Q: What chemical problem does this site pose?

A: The target, the N-terminal domain-containing protein of plant 26S proteasome regulatory subunit Rpn6, offers a mostly helical surface where nonpolar side chains lie among charges of both signs. An antibody Fv must cover the former while accommodating the latter. All structures and binding verdicts here are computed, not measured.

Q: The target sequence is: MSSSYLPATTDSIAQALEASNRSDSISILYRVLDDPSSSPDALRIKEQAITNLSDYLREENRAQDLCNLLTVETLLFTDSQGKNCQNCQGNY

The starting Fv is: VH: EVQLVESGGGLVQPGGSLRLSCAASEFTIRRYGMSWVRQAPGKGLEWVSVIELLGNTYYADSVKGRFTISRDNSKNTLYLQMNSLRAEDTGVYYCARFLIIMLNYWGQGTLVTVSS VL: DIQMTQSPSSLSASVGDRVTITCQASQDIKRSLNWYQQKPGKAPKLLIFDADVLHTGVPSRFSASGSGTDFTFTISSLQPEDIATYYCHQNYDYPWTFGQGTRLEIK

This is the structural model for those sequences.
């Protein structure tokens, strides 16, 4: 039975960037974000995944989805750093 | 693997109240949005409510003012408080995990029957 | 509210057939459309998100396409285990809405 996530590693992000089409890349990127790890290395990889997904969402003018995605990034860094961050709409 | 287990359904008279619970395992509920979706007998899926990452809540018009979605991160549990229940609220209630743009994991549901 | 209209409402096909289900949104929802499978007596399962992206573990015989208002879901070679009701779902704007479902049976 396959895992619901892909470990957030350099190899995983490379798979997404080398994917032959948009759909395969997006699939991999969301699987990376679903990795339960909060290690510094995993968070760095997840930030790269968020950056790439943000580019896709911005190109499609999907402001609410982009806000949701950036809120995930804010929470991930808040959990690891204990700091407050502001989301794209100014809410906490 | 990710699991969501609903409980708290049952038979209740119109005007009554129920509180549904959804216990999550293998992931931290705090890191995701969570949603309730219901299905009347023999009918399709109807979205009920969502609680987003930062705690904002949204509801279908048919339940607004009567239902309250909430979660307890320390218990890794999602709740739906249902007040002023009506016959049309009868159905199976599923909880589902919301990952940014998708409801990617669902529980098996709990049945709510509103009948005299 | 955004209304989602599925066609057909029911469908009967043979093992190995190509099956196509359509979903139409009442307004432009970009690519914010998902497809779910619900087998009898079971919870829904996500198959496809973001209009055409397969969720992890979903067989490659499932595919989808579309953007804007017109969306298509395809099973390239129907298998017996694909007996289910299929739903499209938009999460572009609240309230989120589902299509009415397409019940798929094997002849």
């Amino acid at each position: 039975m396959s895992s619901s996530y892909l470990p957030a590693t350099t190899d995983s992000i490379a798979q997404a960037l080398e994917a032959s089409n948009r759909s395969d890349s997006i699939s991999i990127l969301y699987r990376v974000l679903d990795d339960p790890s909060s290690s510094p290395d995993a968070l760095r990889i997840k930030e790269q995944a968020i950056t790439n997904l943000s580019d896709y969402l911005r190109e499609e003018n999907r402001a609410q989805d982009l806000c949701n995605l950036l809120t995930v990034e804010t929470l991930l860094f808040t959990d690891s750093q204990g700091k407050n961050c502001q989301n794209c709409q100014g809410n906490y | 693997e990710v699991q969501l287990v609903e409980s708290g359904g049952g038979l209740v008279q119109p005007g009554g109240s129920l509180r549904l619970s959804c216990a999550a395992s293998e992931f931290t509920i705090r890191r995701y949005g969570m949603s309730w979706v219901r299905q009347a007998p023999g009918k399709g899926l109807e979205w009920v409510s969502v609680i987003e990452l930062l705690g904002n809540t949204y509801y279908a018009d048919s339940v607004k003012g009567r239902f309250t979605i909430s979660r307890d991160n320390s218990k890794n549990t999602l709740y739906l408080q249902m007040n002023s229940l009506r016959a049309e609220d009868t159905g199976v209630y599923y909880c589902a995990r919301f990952l940014i743009i998708m409801l990617n994991y669902w529980g098996q549901g709990t049945l709510v029957t509103v009948s005299s | 509210d955004i209304q989602m209209t599925q066609s057909p409402s029911s469908l009967s096909a043979s093992v190995g057939d190509r099956v196509t289900i359509t979903c139409q949104a009442s307004q432009d929802i970009k690519r914010s459309l998902n497809w779910y499978q619900q087998k009898p007596g079971k919870a829904p399962k996500l198959l496809i998100f973001d209009a055409d992206v397969l969720h992890t573990g979903v067989p490659s015989r499932f595919s989808a396409s579309g953007s804007g208002t017109d969306f298509t879901f395809t099973i390239s070679s129907l298998q017996p285990e694909d007996i289910a009701t299929y739903y499209c779902h938009q999460n572009y704007d609240y309230p989120w809405t589902f299509g009415q479902g397409t019940r798929l049976e094997i002849k």

How are residues identified?

A: Numbering is sequential along each chain. Binder residues are marked heavy or light; the others are the target's.

Q: Do heavy E52N and light V53N together make a stronger binder, a weaker one, or no difference?

A: Much weaker, as predicted, with no reliable pose. Heavy Glu52 only grazes Gln64 and Asn68, whereas light Val53 rests against Ser23, Ile26 and Ser27. Polar asparagine may suit that patch poorly, but either change could be responsible.

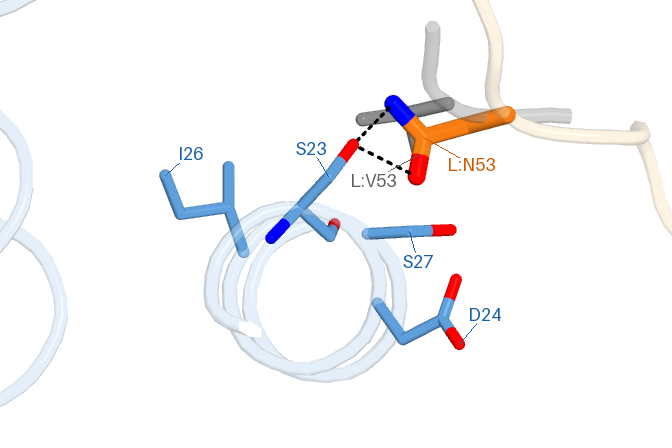
Light V53N beside target Ser23, Ile26 and Ser27, with the old side chain gray, the new one orange and target residues blue. These views use one predicted model apiece and draw its polar contacts as dashes; some don't hold up in repeat predictions, and the text doesn't count them.

Q: With heavy I100S and light R31L, is binding stronger or weaker?

A: Far weaker in the prediction, and the mutant cannot be placed confidently. Heavy Ile100 nestles against Tyr30, Asn68, Leu69 and Val72, while light Arg31 forms a salt bridge with Glu60. Serine offers little nonpolar surface and leucine no charge, so both are suspects.

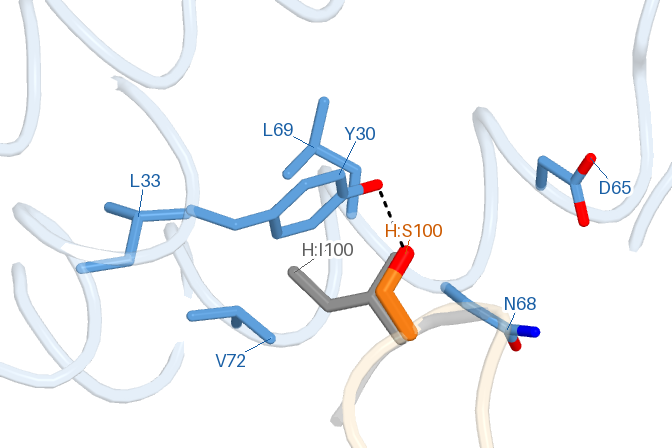
Heavy I100S among target Tyr30, Asn68, Leu69 and Val72.

Q: Is binding worse or better with heavy R30L and light K30F?

A: Predicted to be much worse, without a trustworthy pose. Heavy Arg30 pairs with Asp79, and light Lys30 skims Glu60 and Arg62. Removing two positive charges near acidic groups plausibly hurts.

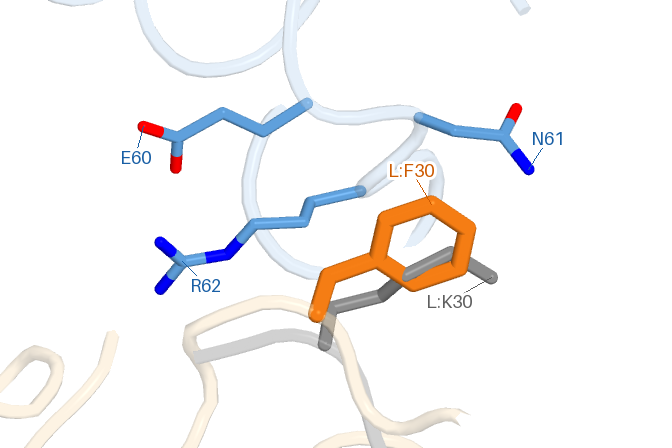
Light K30F near target Glu60, Asn61 and Arg62.

Q: I need a binder at least as good as the running best. Does heavy L54Y with heavy M102F qualify?

A: No, it is predicted to fall far short, and its pose is uncertain. Heavy Leu54 lies against Thr71 and Tyr92, and heavy Met102 against Tyr30. Rigid rings may fit badly where these aliphatic chains sit.

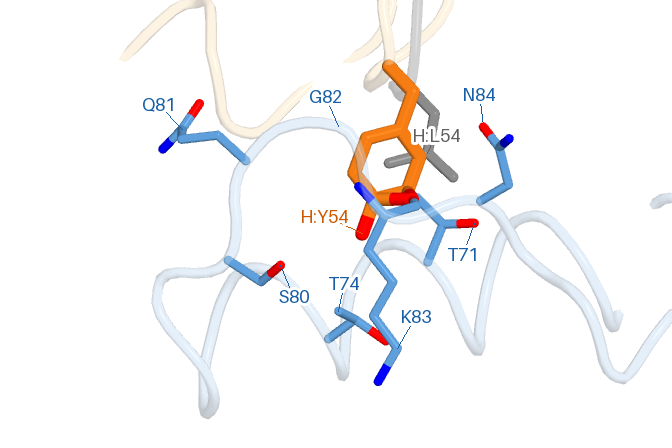
Heavy L54Y near target Thr71 and Thr74.

Q: Do heavy E52Q and heavy I100V improve affinity?

A: Yes, predicted affinity improves greatly, making this the running best. Heavy Val100 gives up Val72 but keeps Tyr30, Leu69 and Asn68, including a backbone hydrogen bond to the latter. Heavy Gln52 sheds a negative charge and still brushes Asn68. The contacts don't reveal which change helps.

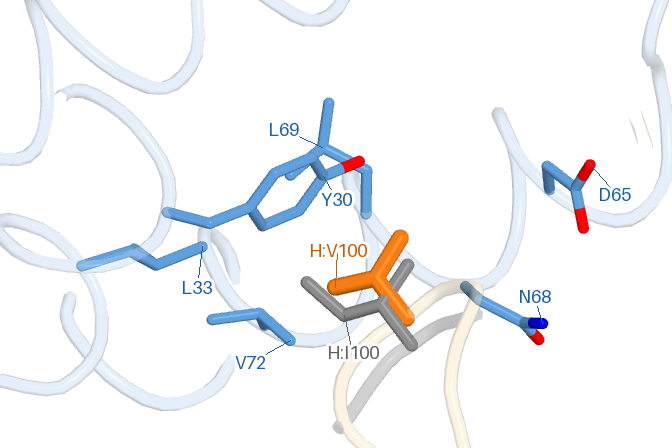
Heavy I100V among target Tyr30, Asn68, Leu69 and Val72.

Q: Where does light S32Y belong: stronger, weaker or unchanged?

A: Much weaker by prediction, with no dependable pose. Light Ser32, in CDR-L1, just reaches Arg62 and Asp65. A large ring probably crowds this charged spot.

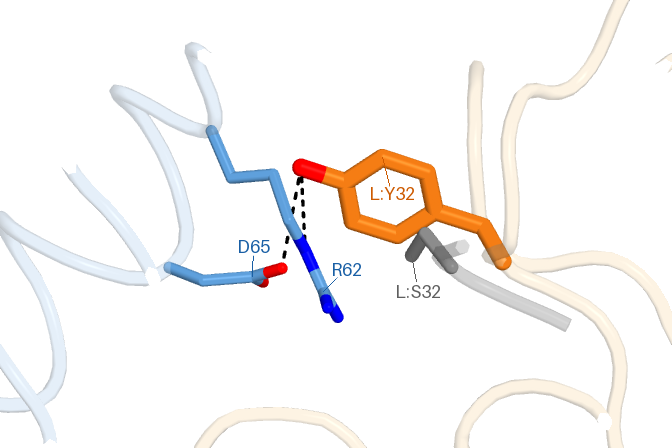
Light S32Y beside target Arg62 and Asp65.

Q: Which word fits light N91P, stronger or weaker?

A: Stronger, in the model, so it joins the running best. Both residues merely graze Asp65, and hydrogen bonds from heavy Arg31 to Asp35 and heavy Val100 to Asn68 disappear. The contacts don't explain the gain; proline perhaps stiffens CDR-L3.

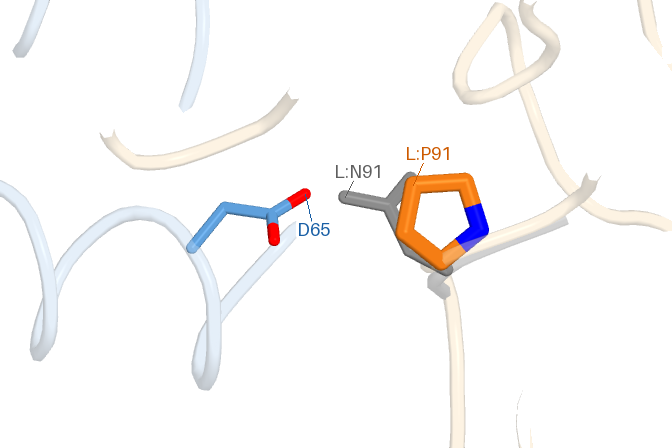
Light N91P near target Asp65.

Q: Do heavy R31Q and light Y92H make binding worse or better?

A: Neither; predicted binding is about the same, and the running best stands. Heavy Gln31 loosens arginine's contact with Leu76, and light His92 stays peripheral, near Gln64. Elsewhere, heavy Val100 regains its hydrogen bond and light Lys30 makes one to Asn61's backbone, possibly compensating.

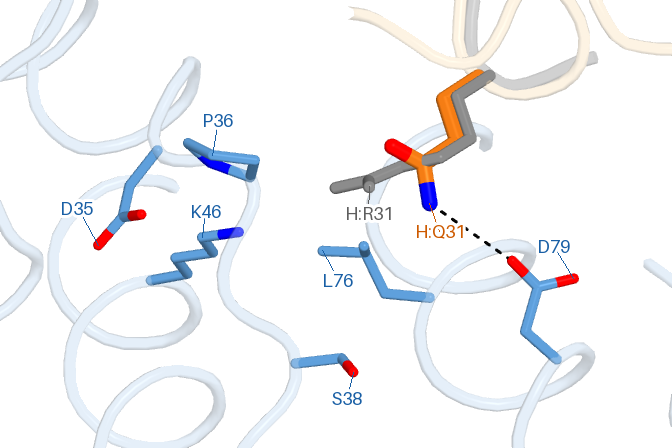
Heavy R31Q near target Lys46, Leu76 and Asp79.

Q: Does heavy I101S at least match the running best?

A: No, its computed binding is far poorer. Heavy Ile101, in CDR-H3, presses on Tyr30 and Asp65, but serine only skirts Arg62 and Asp65. Heavy Leu99 also loses Tyr30 and Asp34, and light Asp50 its salt bridge to Arg22. Isoleucine's bulk seems to brace the surrounding interface.

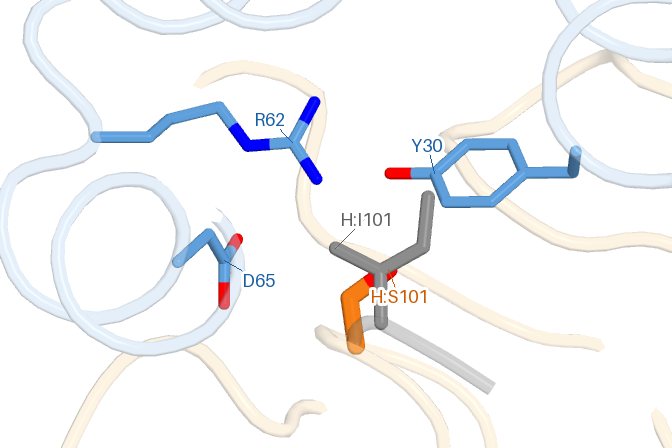
Heavy I101S near target Tyr30, Arg62 and Asp65.

Q: Does heavy R97N raise affinity?

A: No, predicted affinity drops sharply, and no convincing pose emerges. Heavy Arg97 forms a salt bridge with Asp34, which short, neutral asparagine cannot reproduce. That pairing is likely an anchor.

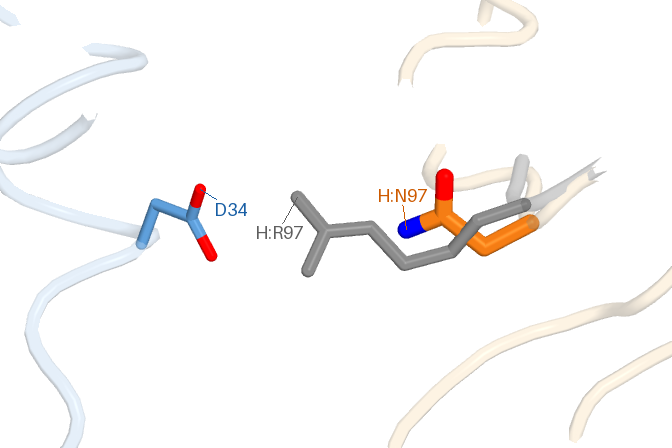
Heavy R97N near target Asp34, with the mutant laid onto the earlier design's pose.

Q: How do heavy Q52L and heavy L54S sort: stronger, weaker or unchanged?

A: Predicted far weaker, with the placement unresolved. Heavy Gln52 brushes Asn68 and heavy Leu54 leans on Thr71. Swapping polar and nonpolar character at both CDR-H2 positions may mismatch either neighbour.

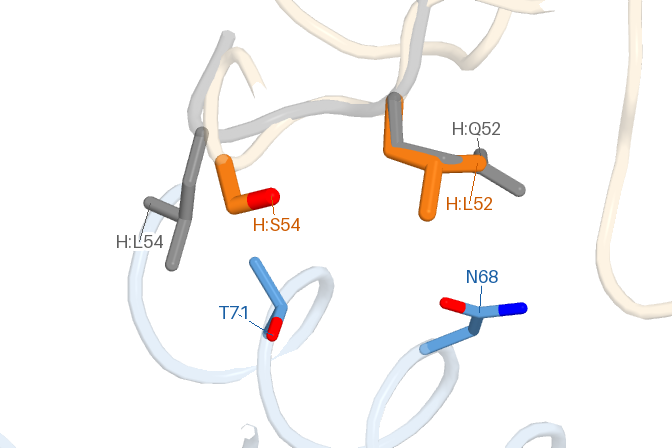
Heavy Q52L and L54S near target Asn68 and Thr71, laid onto the earlier design's pose.

Q: Is the mutant with heavy L53P and heavy L99F stronger or weaker?

A: Stronger as modelled, and both changes enter the running best. Heavy Phe99 keeps leucine's contacts with Tyr30 and Asp34 and adds Leu33. Heavy Pro53 retains Thr71 and Leu75 but releases Val72, and heavy Val100 recovers its hydrogen bond. Broader nonpolar coverage may help, though neither change is isolated.

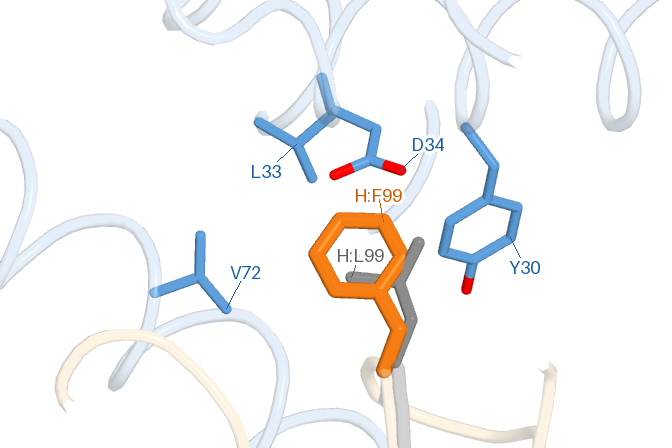
Heavy L99F beside target Tyr30, Leu33 and Asp34.

Q: Worse or better with light S32F and light Y92D?

A: Much worse, the prediction says. Light Phe32 pushes against Arg62 and Asp65, which serine hardly reaches, and light Lys30 loses Arg62. Light Asp92 keeps only a glancing contact with Gln64. As with S32Y, a ring seems unwelcome, though the added negative charge could contribute.

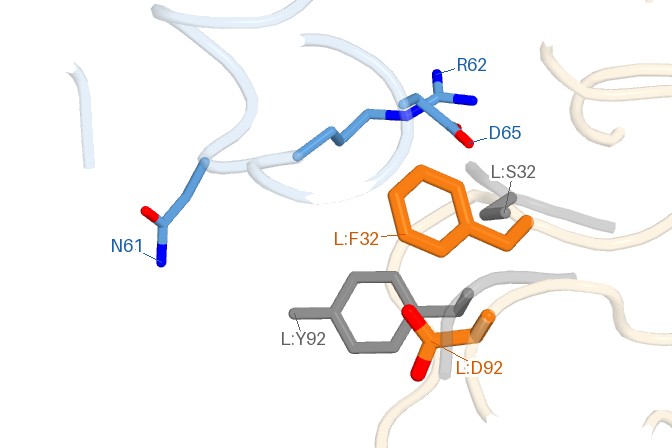
Light S32F and Y92D near target Asn61, Arg62 and Asp65.

Q: Does heavy F99M with heavy I101F hold the level of the running best?

A: No, it is predicted to fall well below. Heavy Met99 keeps phenylalanine's partners and adds Val72. Heavy Phe101 stays on Tyr30 but trades Asp65 for Ile26 and Leu53, while heavy Val100 loses Tyr30 and its hydrogen bond. The new contacts apparently come at the cost of the loop's fit.

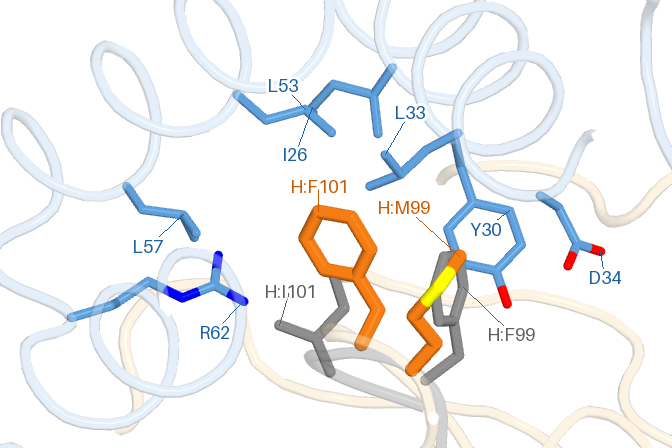
Heavy F99M and I101F among target Ile26, Tyr30, Leu33, Asp34 and Leu53.

Q: Does affinity improve with heavy I101A?

A: No, computed affinity falls steeply. Alanine scarcely reaches Tyr30 and Asp65, which isoleucine covers, and heavy Val100 loses packing against Asn68. Since serine also fares badly, being nonpolar seems insufficient without size.

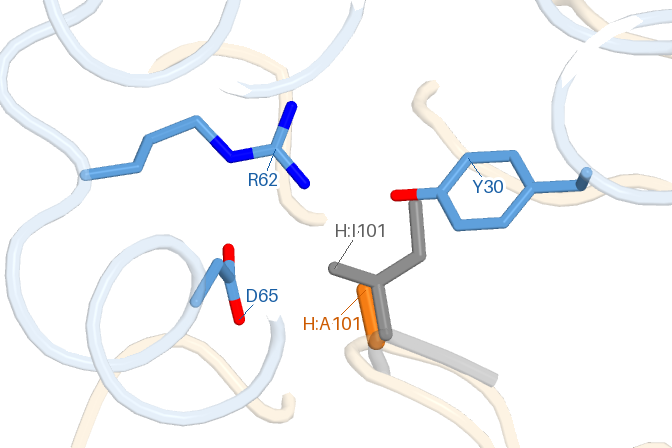
Heavy I101A near target Tyr30, Arg62 and Asp65.

Q: And heavy F99R with heavy I101A: stronger, weaker or unchanged?

A: Far weaker in the model, and the pose shifts. Heavy Arg99 leaves Tyr30, Leu33 and Asp34 for salt bridges with Asp55 and Glu59, while heavy Ala101 drifts to Ala19 and Ser20. I101A is costly alone, and arginine does not rescue it.

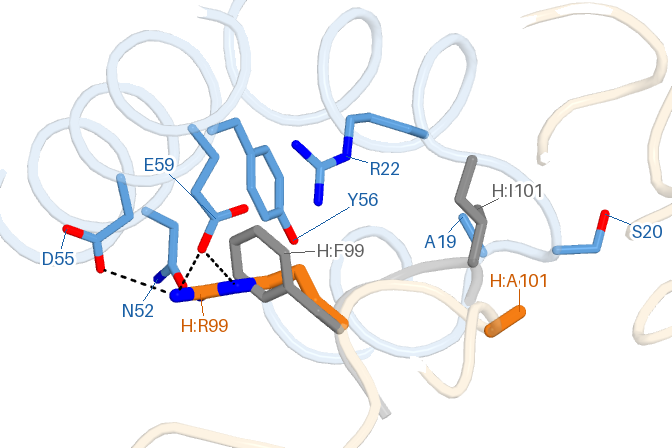
Heavy F99R and I101A near target Ala19, Ser20, Asp55 and Glu59, with the old binder laid onto the new pose.

Q: Which design is best overall?

A: The one carrying heavy E52Q, L53P, L99F and I100V with light N91P. It has a confidently modelled interface and is predicted to bind far better than the start.

Its sequence is: VH: EVQLVESGGGLVQPGGSLRLSCAASEFTIRRYGMSWVRQAPGKGLEWVSVIQPLGNTYYADSVKGRFTISRDNSKNTLYLQMNSLRAEDTGVYYCARFFVIMLNYWGQGTLVTVSS VL: DIQMTQSPSSLSASVGDRVTITCQASQDIKRSLNWYQQKPGKAPKLLIFDADVLHTGVPSRFSASGSGTDFTFTISSLQPEDIATYYCHQPYDYPWTFGQGTRLEIK

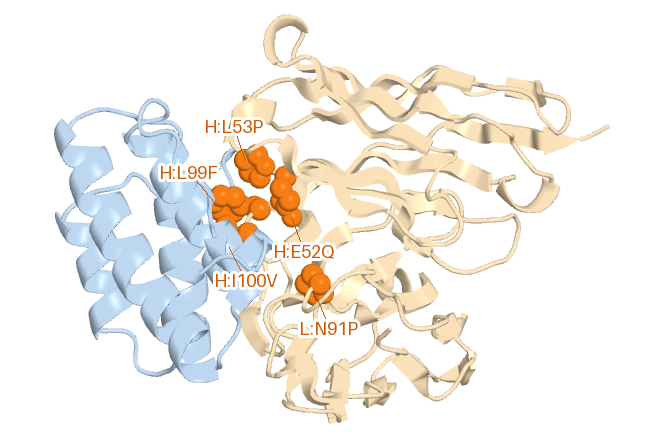
The final complex, with the target pale blue, the binder pale orange and side chains differing from the start as orange spheres.

Q: What does this target want from a binder?

A: The predictions favor a nonpolar CDR-H3 around Tyr30: heavy Phe99, Val100, Ile101 and Met102, helped by light Phe49. Heavy Ile101 appears to need its aliphatic bulk. Heavy Pro53 and Leu54 cover Thr71 and Leu75, and light Val53 covers Ile26. Around these, the favored design pairs opposite charges: heavy Arg97 with Asp34, light Arg31 with Glu60, and light Asp50 and Asp52 with Arg22, the former also reaching Arg62. Light Pro91 is preferred to asparagine despite little contact.

The predictions argue against shrinking heavy Ile101, replacing heavy Arg97 with a short neutral residue, or putting a ring in place of light Ser32. Extra contacts alone are no assurance of better predicted binding.